User: My target is a C-type cytochrome from Saccharospirillaceae: MMRQCSKIFLLLLLSSGVFATEFAPGEVVQRFCASCHARGIAGAPRSGDVSDWSARLAQHSFDEIAERGWQGSRRMPPKGYCQRCSYDDFVAALEEMLPQQLLP

The starting design is a 77-residue minibinder: MERIVELIEKYTEIINNVEHDEIAKYYDELVAEFKKLSDEEKKIAAEVLKENRDNPEFVNKYPKFRGLLYPLIHLLE

Predicted starting complex, target first:
């Protein structure tokens, strides 16, 4: 009887861990960002592109870029349509698109 | 009107069903078609895209296309 209770408890702990993966930065990028940011559609800075992101960071701070994407613009939907993202989820996805050289 | 709606529906389906790295090709094709439209037809196309943008059912149905509504509307205005 105690071994079956332990199995149920372990399964519940594993299910709790699964929720975090839906908002992992790479998943957010793929689901909400990549349609425009993979190939730079309509002037979107390309994911991983040093030149595109350096040009944006020369004009605006990282925090300004994050806030603009969160609020949306004429060319980018608010939050990239990630309605369930927290702001921190959105920022982590933005960092995922930045080249390593440009990370703070 | 019906031609413009059919054009938008065609590319919505194509773009939503291709790989991310192929979207730009079909986006450029749609942009080229939009540039052939008269000024009056561009206004109609923009209104159709705005109705789609404001329709949660459309937005949820077309996750690969929905973000393109913004730059496409901007292009037509």

How does it sit?

Advisor: Its second helix lies against the target's Ala34, Ser35, Arg39 and Ile41. Its fifth helix meets the target's loop from Arg74 to Tyr81, chiefly through binder Tyr70. All structures and binding changes here are computed, not measured. Each variant is compared with the template, the best design so far.

User: Binder Tyr27 touches target Ile41, Tyr70 spans the loop, and Pro71 meets target Ala42 and Arg75. Does affinity improve with leucine, isoleucine and glutamine in their respective places?

Advisor: No, predicted affinity drops sharply. No reliable pose emerges, and the substitutions can't be judged separately.

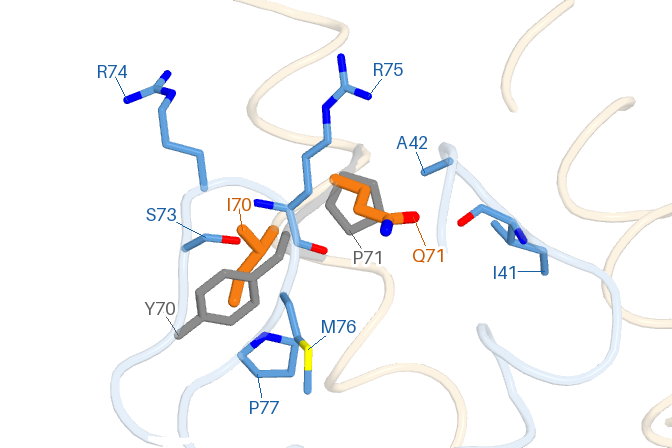
Isoleucine 70 and glutamine 71 near target Ala42 and Arg75, with old side chains gray, new ones orange and the target blue. Throughout, dashed lines are the polar contacts of just the one model drawn; the description keeps to bonds found in a majority of the models.

User: I'm worried about histidine in place of Tyr70, with phenylalanine for Asp21 and alanine for Arg53, which only graze target Arg39 and Tyr81 respectively. Should I be?

Advisor: Yes, binding is predicted to worsen greatly, leaving the pose uncertain. Histidine's smaller, more polar ring may cover the loop poorly.

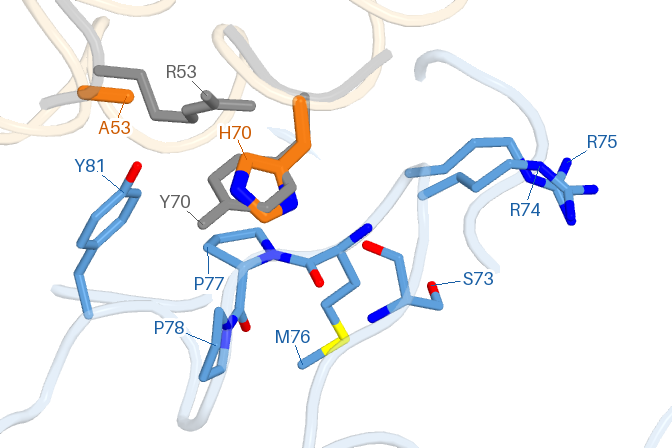
Histidine 70 and alanine 53 with target Arg74 to Pro78 and Tyr81.

User: Ile23 and Ala24 flank target Ile41. Where does a variant stand with serine and lysine in their places, plus glutamine for the loop-spanning Tyr70?

Advisor: Far behind the template in predicted binding, with no dependable pose. Polar replacements probably suit these packing sites badly.

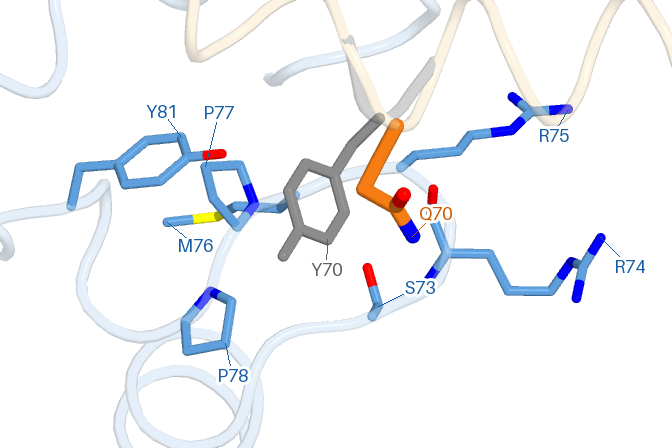
Glutamine 70 beside target Arg74 to Pro78 and Tyr81.

User: Ile23 also touches target Ser35, Gly67 grazes the loop, and Leu68 contacts target Cys36 and Ile41. Would leucine, serine and glutamine, respectively, be a gain or a loss?

Advisor: A large predicted loss. The pose is unresolved, but putting an amide against the hydrophobic Ile41 could be costly.

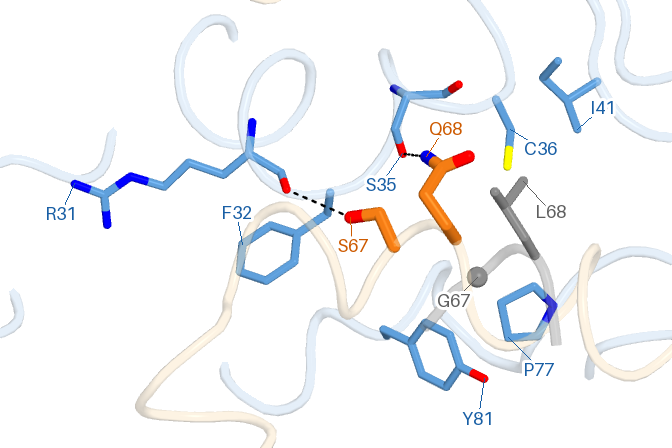
Serine 67 and glutamine 68 near target Cys36, Ile41 and Tyr81.

User: Summarise the consequence of arginine in place of Val59, which rests on target Tyr81.

Advisor: Reduced binding is predicted, without a trustworthy pose. This substitution comes alone, so the site appears to prefer compact, nonpolar valine to a long, charged chain.

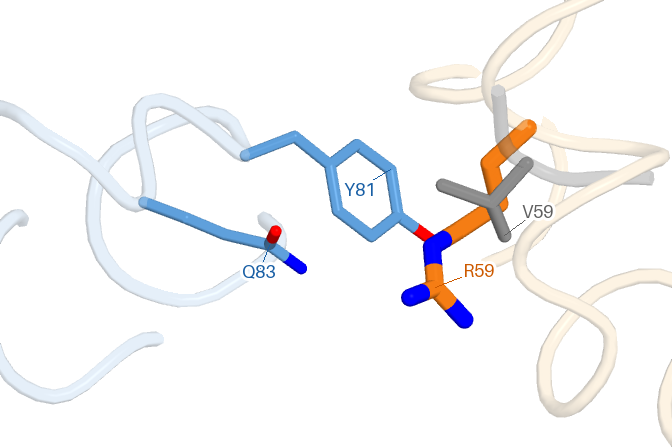
Arginine 59 near target Tyr81 and Gln83.

User: Binder His74 lies against target Arg74 and hydrogen-bonds to Arg75. What does aspartate in its place do?

Advisor: It strengthens predicted binding, and this variant becomes the template. Asp74 forms salt bridges with both arginines, so complementary charge is the likely reason. Binder Lys64 also gains a backbone hydrogen bond to target Ser35.

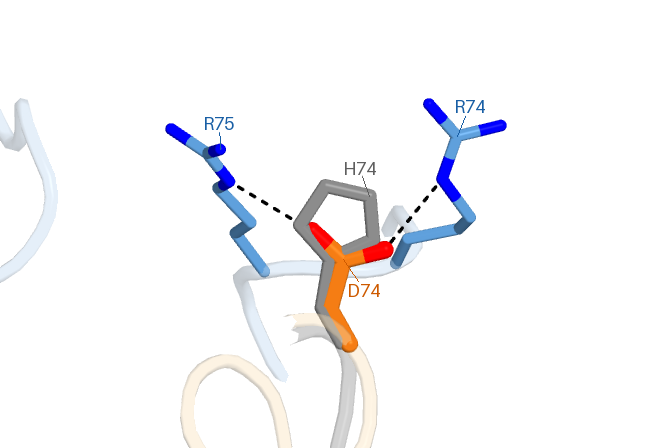
Aspartate 74 beside target Arg74 and Arg75.

User: His20 touches target Ala34 and Ser35, while Arg3 and Glu77 have no steady contact in this template. Does affinity improve with valine in place of His20, tyrosine for Arg3 and glutamine for Glu77?

Advisor: Yes, modelled affinity improves, and all three carry forward. Val20 touches only Ala34, the other two make no lasting contact, and the Lys64 bond disappears. Valine may suit alanine's nonpolar surface, but the contacts don't clearly explain the gain.

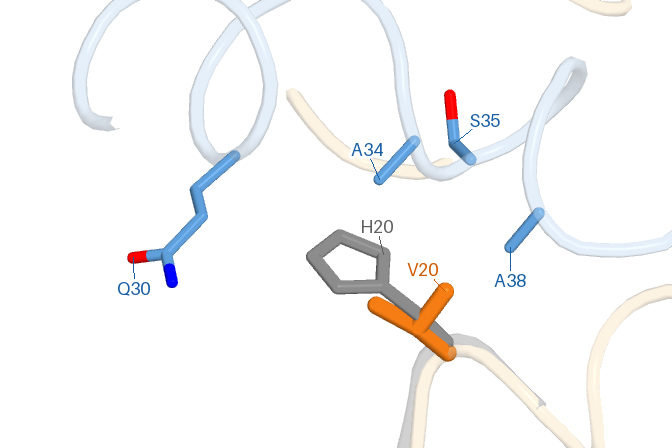
Valine 20 near target Ala34 and Ser35.

User: Asp21 brushes target Ala38 and Arg39, while Asn17 and Pro63 have no stable contact. I'm worried about leucine in place of Asp21, glycine for Asn17 and glutamate for Pro63. Should I be?

Advisor: No, predicted binding stays about level, so the template stands. Leu21 lies against Arg39 with a backbone hydrogen bond, and Glu63 forms a salt bridge with target Arg31. New contacts evidently don't guarantee a net gain.

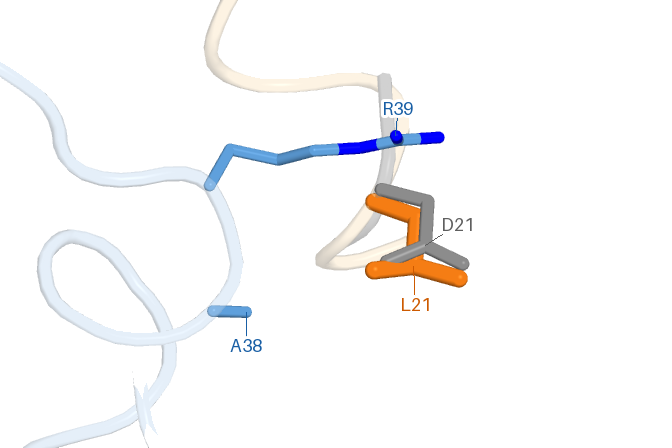
Leucine 21 beside target Ala38 and Arg39.

User: Where do the same Asn17 and Asp21 substitutions stand when joined instead by proline in place of Met1, which has no steady contact?

Advisor: Ahead in predicted binding, making this the template. Leu21 meets Arg39 as before, plausibly using arginine's hydrocarbon stem, while Pro1 and Gly17 form no lasting contacts. Glu63 may have offset a benefit earlier, or Pro1 may help indirectly.

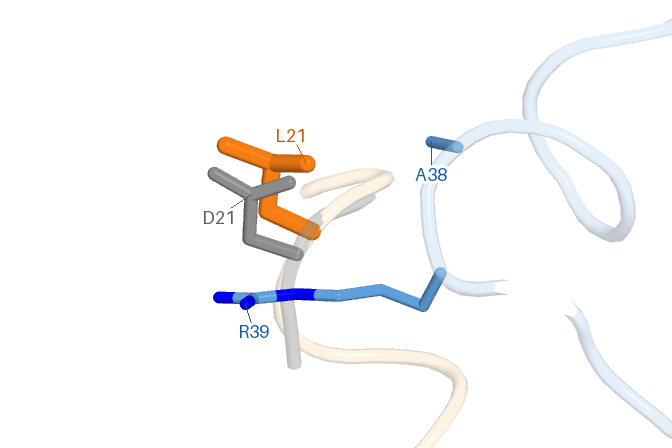
Leucine 21 with target Ala38 and Arg39.

User: Val20 touches target Ala34, and Tyr70 and Pro71 hold the loop. Would phenylalanine in place of Tyr70, with leucine at the other two, be a gain or a loss?

Advisor: A heavy loss in the prediction. Leu20 adds target Ser35, Leu71 keeps proline's partners, and binder Arg66 reaches target Phe32, but Phe70 loses target Tyr81. Tyrosine's hydroxyl may matter, though either leucine could be responsible.

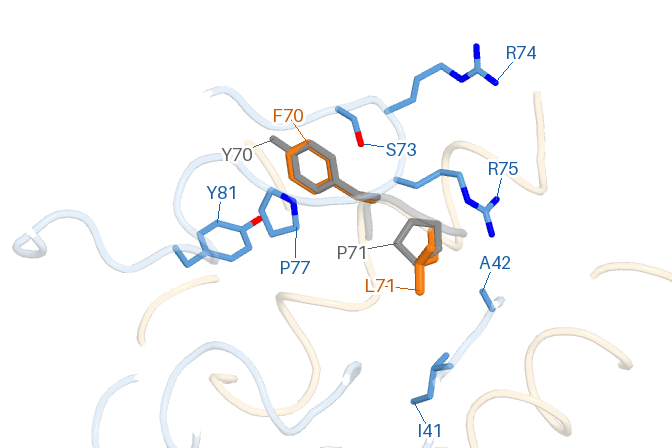
Phenylalanine 70 and leucine 71 near target Ala42, Arg75 and Tyr81.

User: Ile23 and Leu68 touch target Ile41, and Arg66 touches target Tyr81. Summarise the effect of methionine in place of Ile23, alanine for Leu68 and lysine for Arg66.

Advisor: Greatly reduced binding is expected, and no clear pose emerges. Alanine may leave a gap beside Ile41.

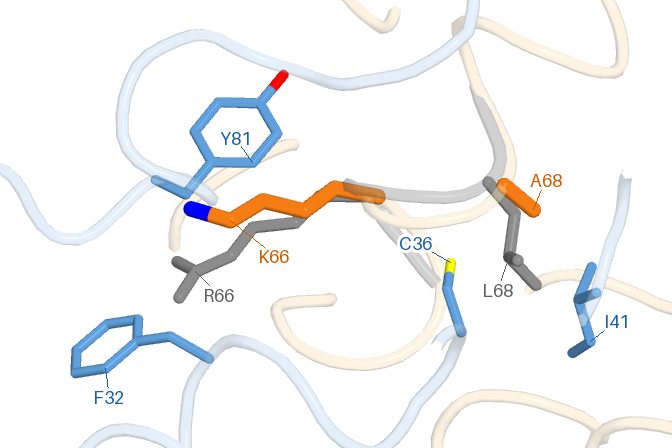
Lysine 66 and alanine 68 near target Ile41 and Tyr81.

User: Tyr27 contacts target Ile41, Arg66 contacts target Tyr81, and Gly67 skims target Pro77 and Tyr81. What do tryptophan, valine and methionine in their respective places do?

Advisor: They weaken predicted binding greatly. Trp27 adds target Ala42, Val66 keeps Tyr81, and Met67 presses on target Phe32, Ser35 and Tyr81. The added bulk may crowd a close fit.

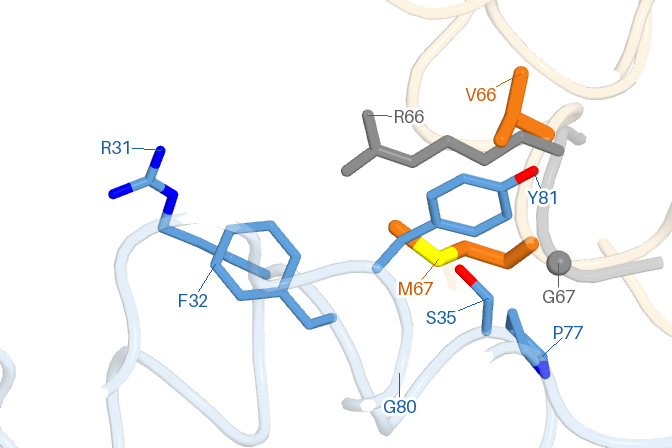
Methionine 67 and valine 66 near target Phe32, Ser35 and Tyr81.

User: Does affinity improve with phenylalanine in place of the loop-skimming Gly67, glutamine for Leu21 on target Arg39, and glutamate for the noncontacting Pro63?

Advisor: No, computed affinity falls steeply. Phe67 lands on the target's Met76 to Pro78 and Tyr81, Glu63 grazes Tyr81, and Gln21 moves to target Arg31. The binder shifts, and its second helix gives up several original contacts, perhaps to make room for the ring.

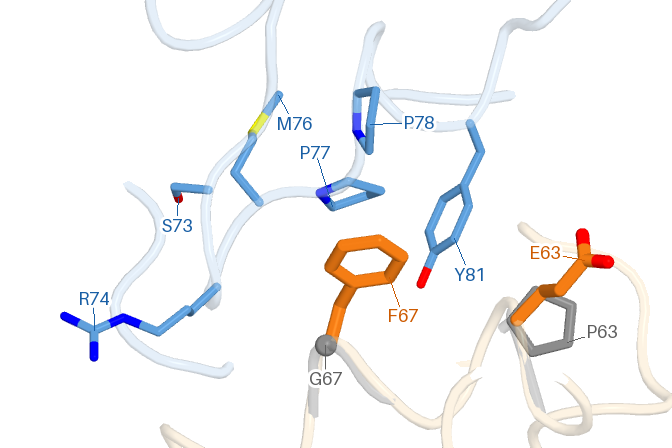
Phenylalanine 67 and glutamate 63 with target Met76 to Pro78 and Tyr81.

User: Leu21 and Ala24 touch target Arg39, and Arg53 grazes target Tyr81. I'm worried about alanine, lysine and asparagine in their respective places. Should I be?

Advisor: Yes, binding is predicted to be much worse. Ala21 scarcely reaches Arg39, Lys24 keeps alanine's contacts, and Asn53 hydrogen-bonds to Tyr81. Lost packing and a positive charge beside Arg39 may outweigh that bond.

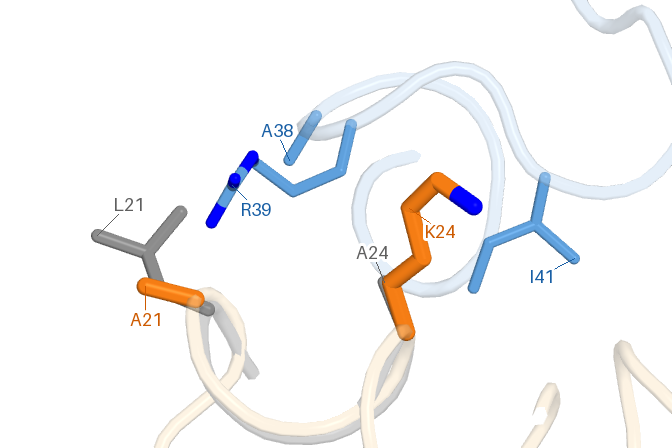
Lysine 24 and alanine 21 near target Arg39 and Ile41.

User: Leu21 meets target Arg39, Arg66 meets target Tyr81, and Asp74 bridges the target's arginine pair. Where does a variant with arginine, leucine and glutamine, respectively, stand?

Advisor: Far behind in predicted binding, with its placement uncertain. Neutral glutamine can't form the salt bridges, and Arg21 may repel Arg39.

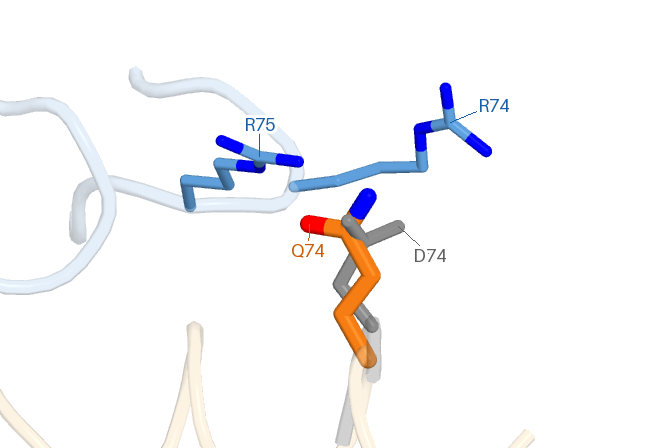
Glutamine 74 beside target Arg74 and Arg75.

User: Val20, Leu21 and Val59 touch target Ala34, Arg39 and Tyr81, respectively. Would isoleucine, valine and proline in their places be a gain or a loss?

Advisor: A large predicted loss, with no convincing pose. Proline could disrupt the binder's fourth helix, though its effect isn't isolated.

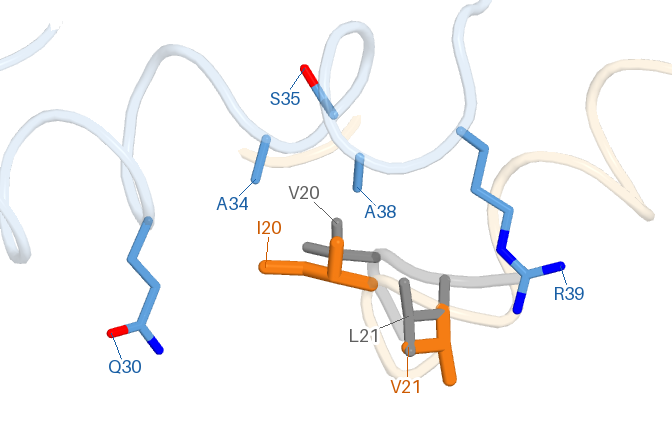
Isoleucine 20 and valine 21 near target Ala34 and Arg39.

User: Which design is best overall, and what does this target want?

Advisor: The best carries Pro1, Tyr3, Gly17, Val20, Leu21, Asp74 and Gln77, and is predicted to bind far better than the start: PEYIVELIEKYTEIINGVEVLEIAKYYDELVAEFKKLSDEEKKIAAEVLKENRDNPEFVNKYPKFRGLLYPLIDLLQ

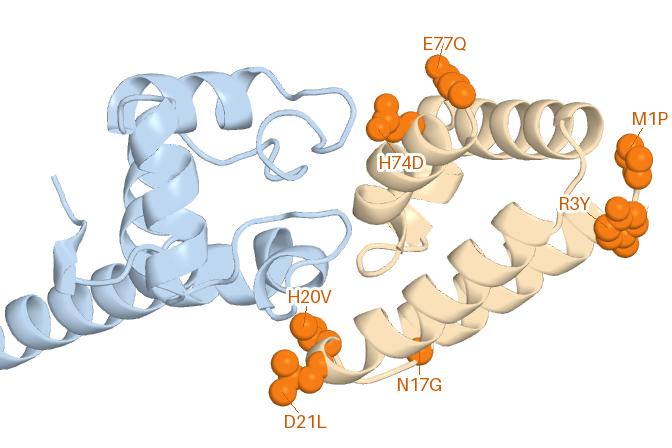
The final complex, with the target pale blue, the binder pale orange and substituted side chains as orange spheres.

The predictions favor an acidic side chain at binder position 74, facing target Arg74 and Arg75, and compact valine at 59, against target Tyr81. Only those two positions are changed singly.

More tentatively, they favor Tyr70 across the target's loop, supported by Pro71 and Arg66. They also favor Ile23, Ala24, Tyr27 and Leu68 packed around target Ile41, with nonpolar Val20 on target Ala34 and Leu21 on target Arg39. They argue against replacing Tyr70, adding bulk at Gly67, putting polar groups around Ile41, and placing positive charge near Arg39 or at position 59.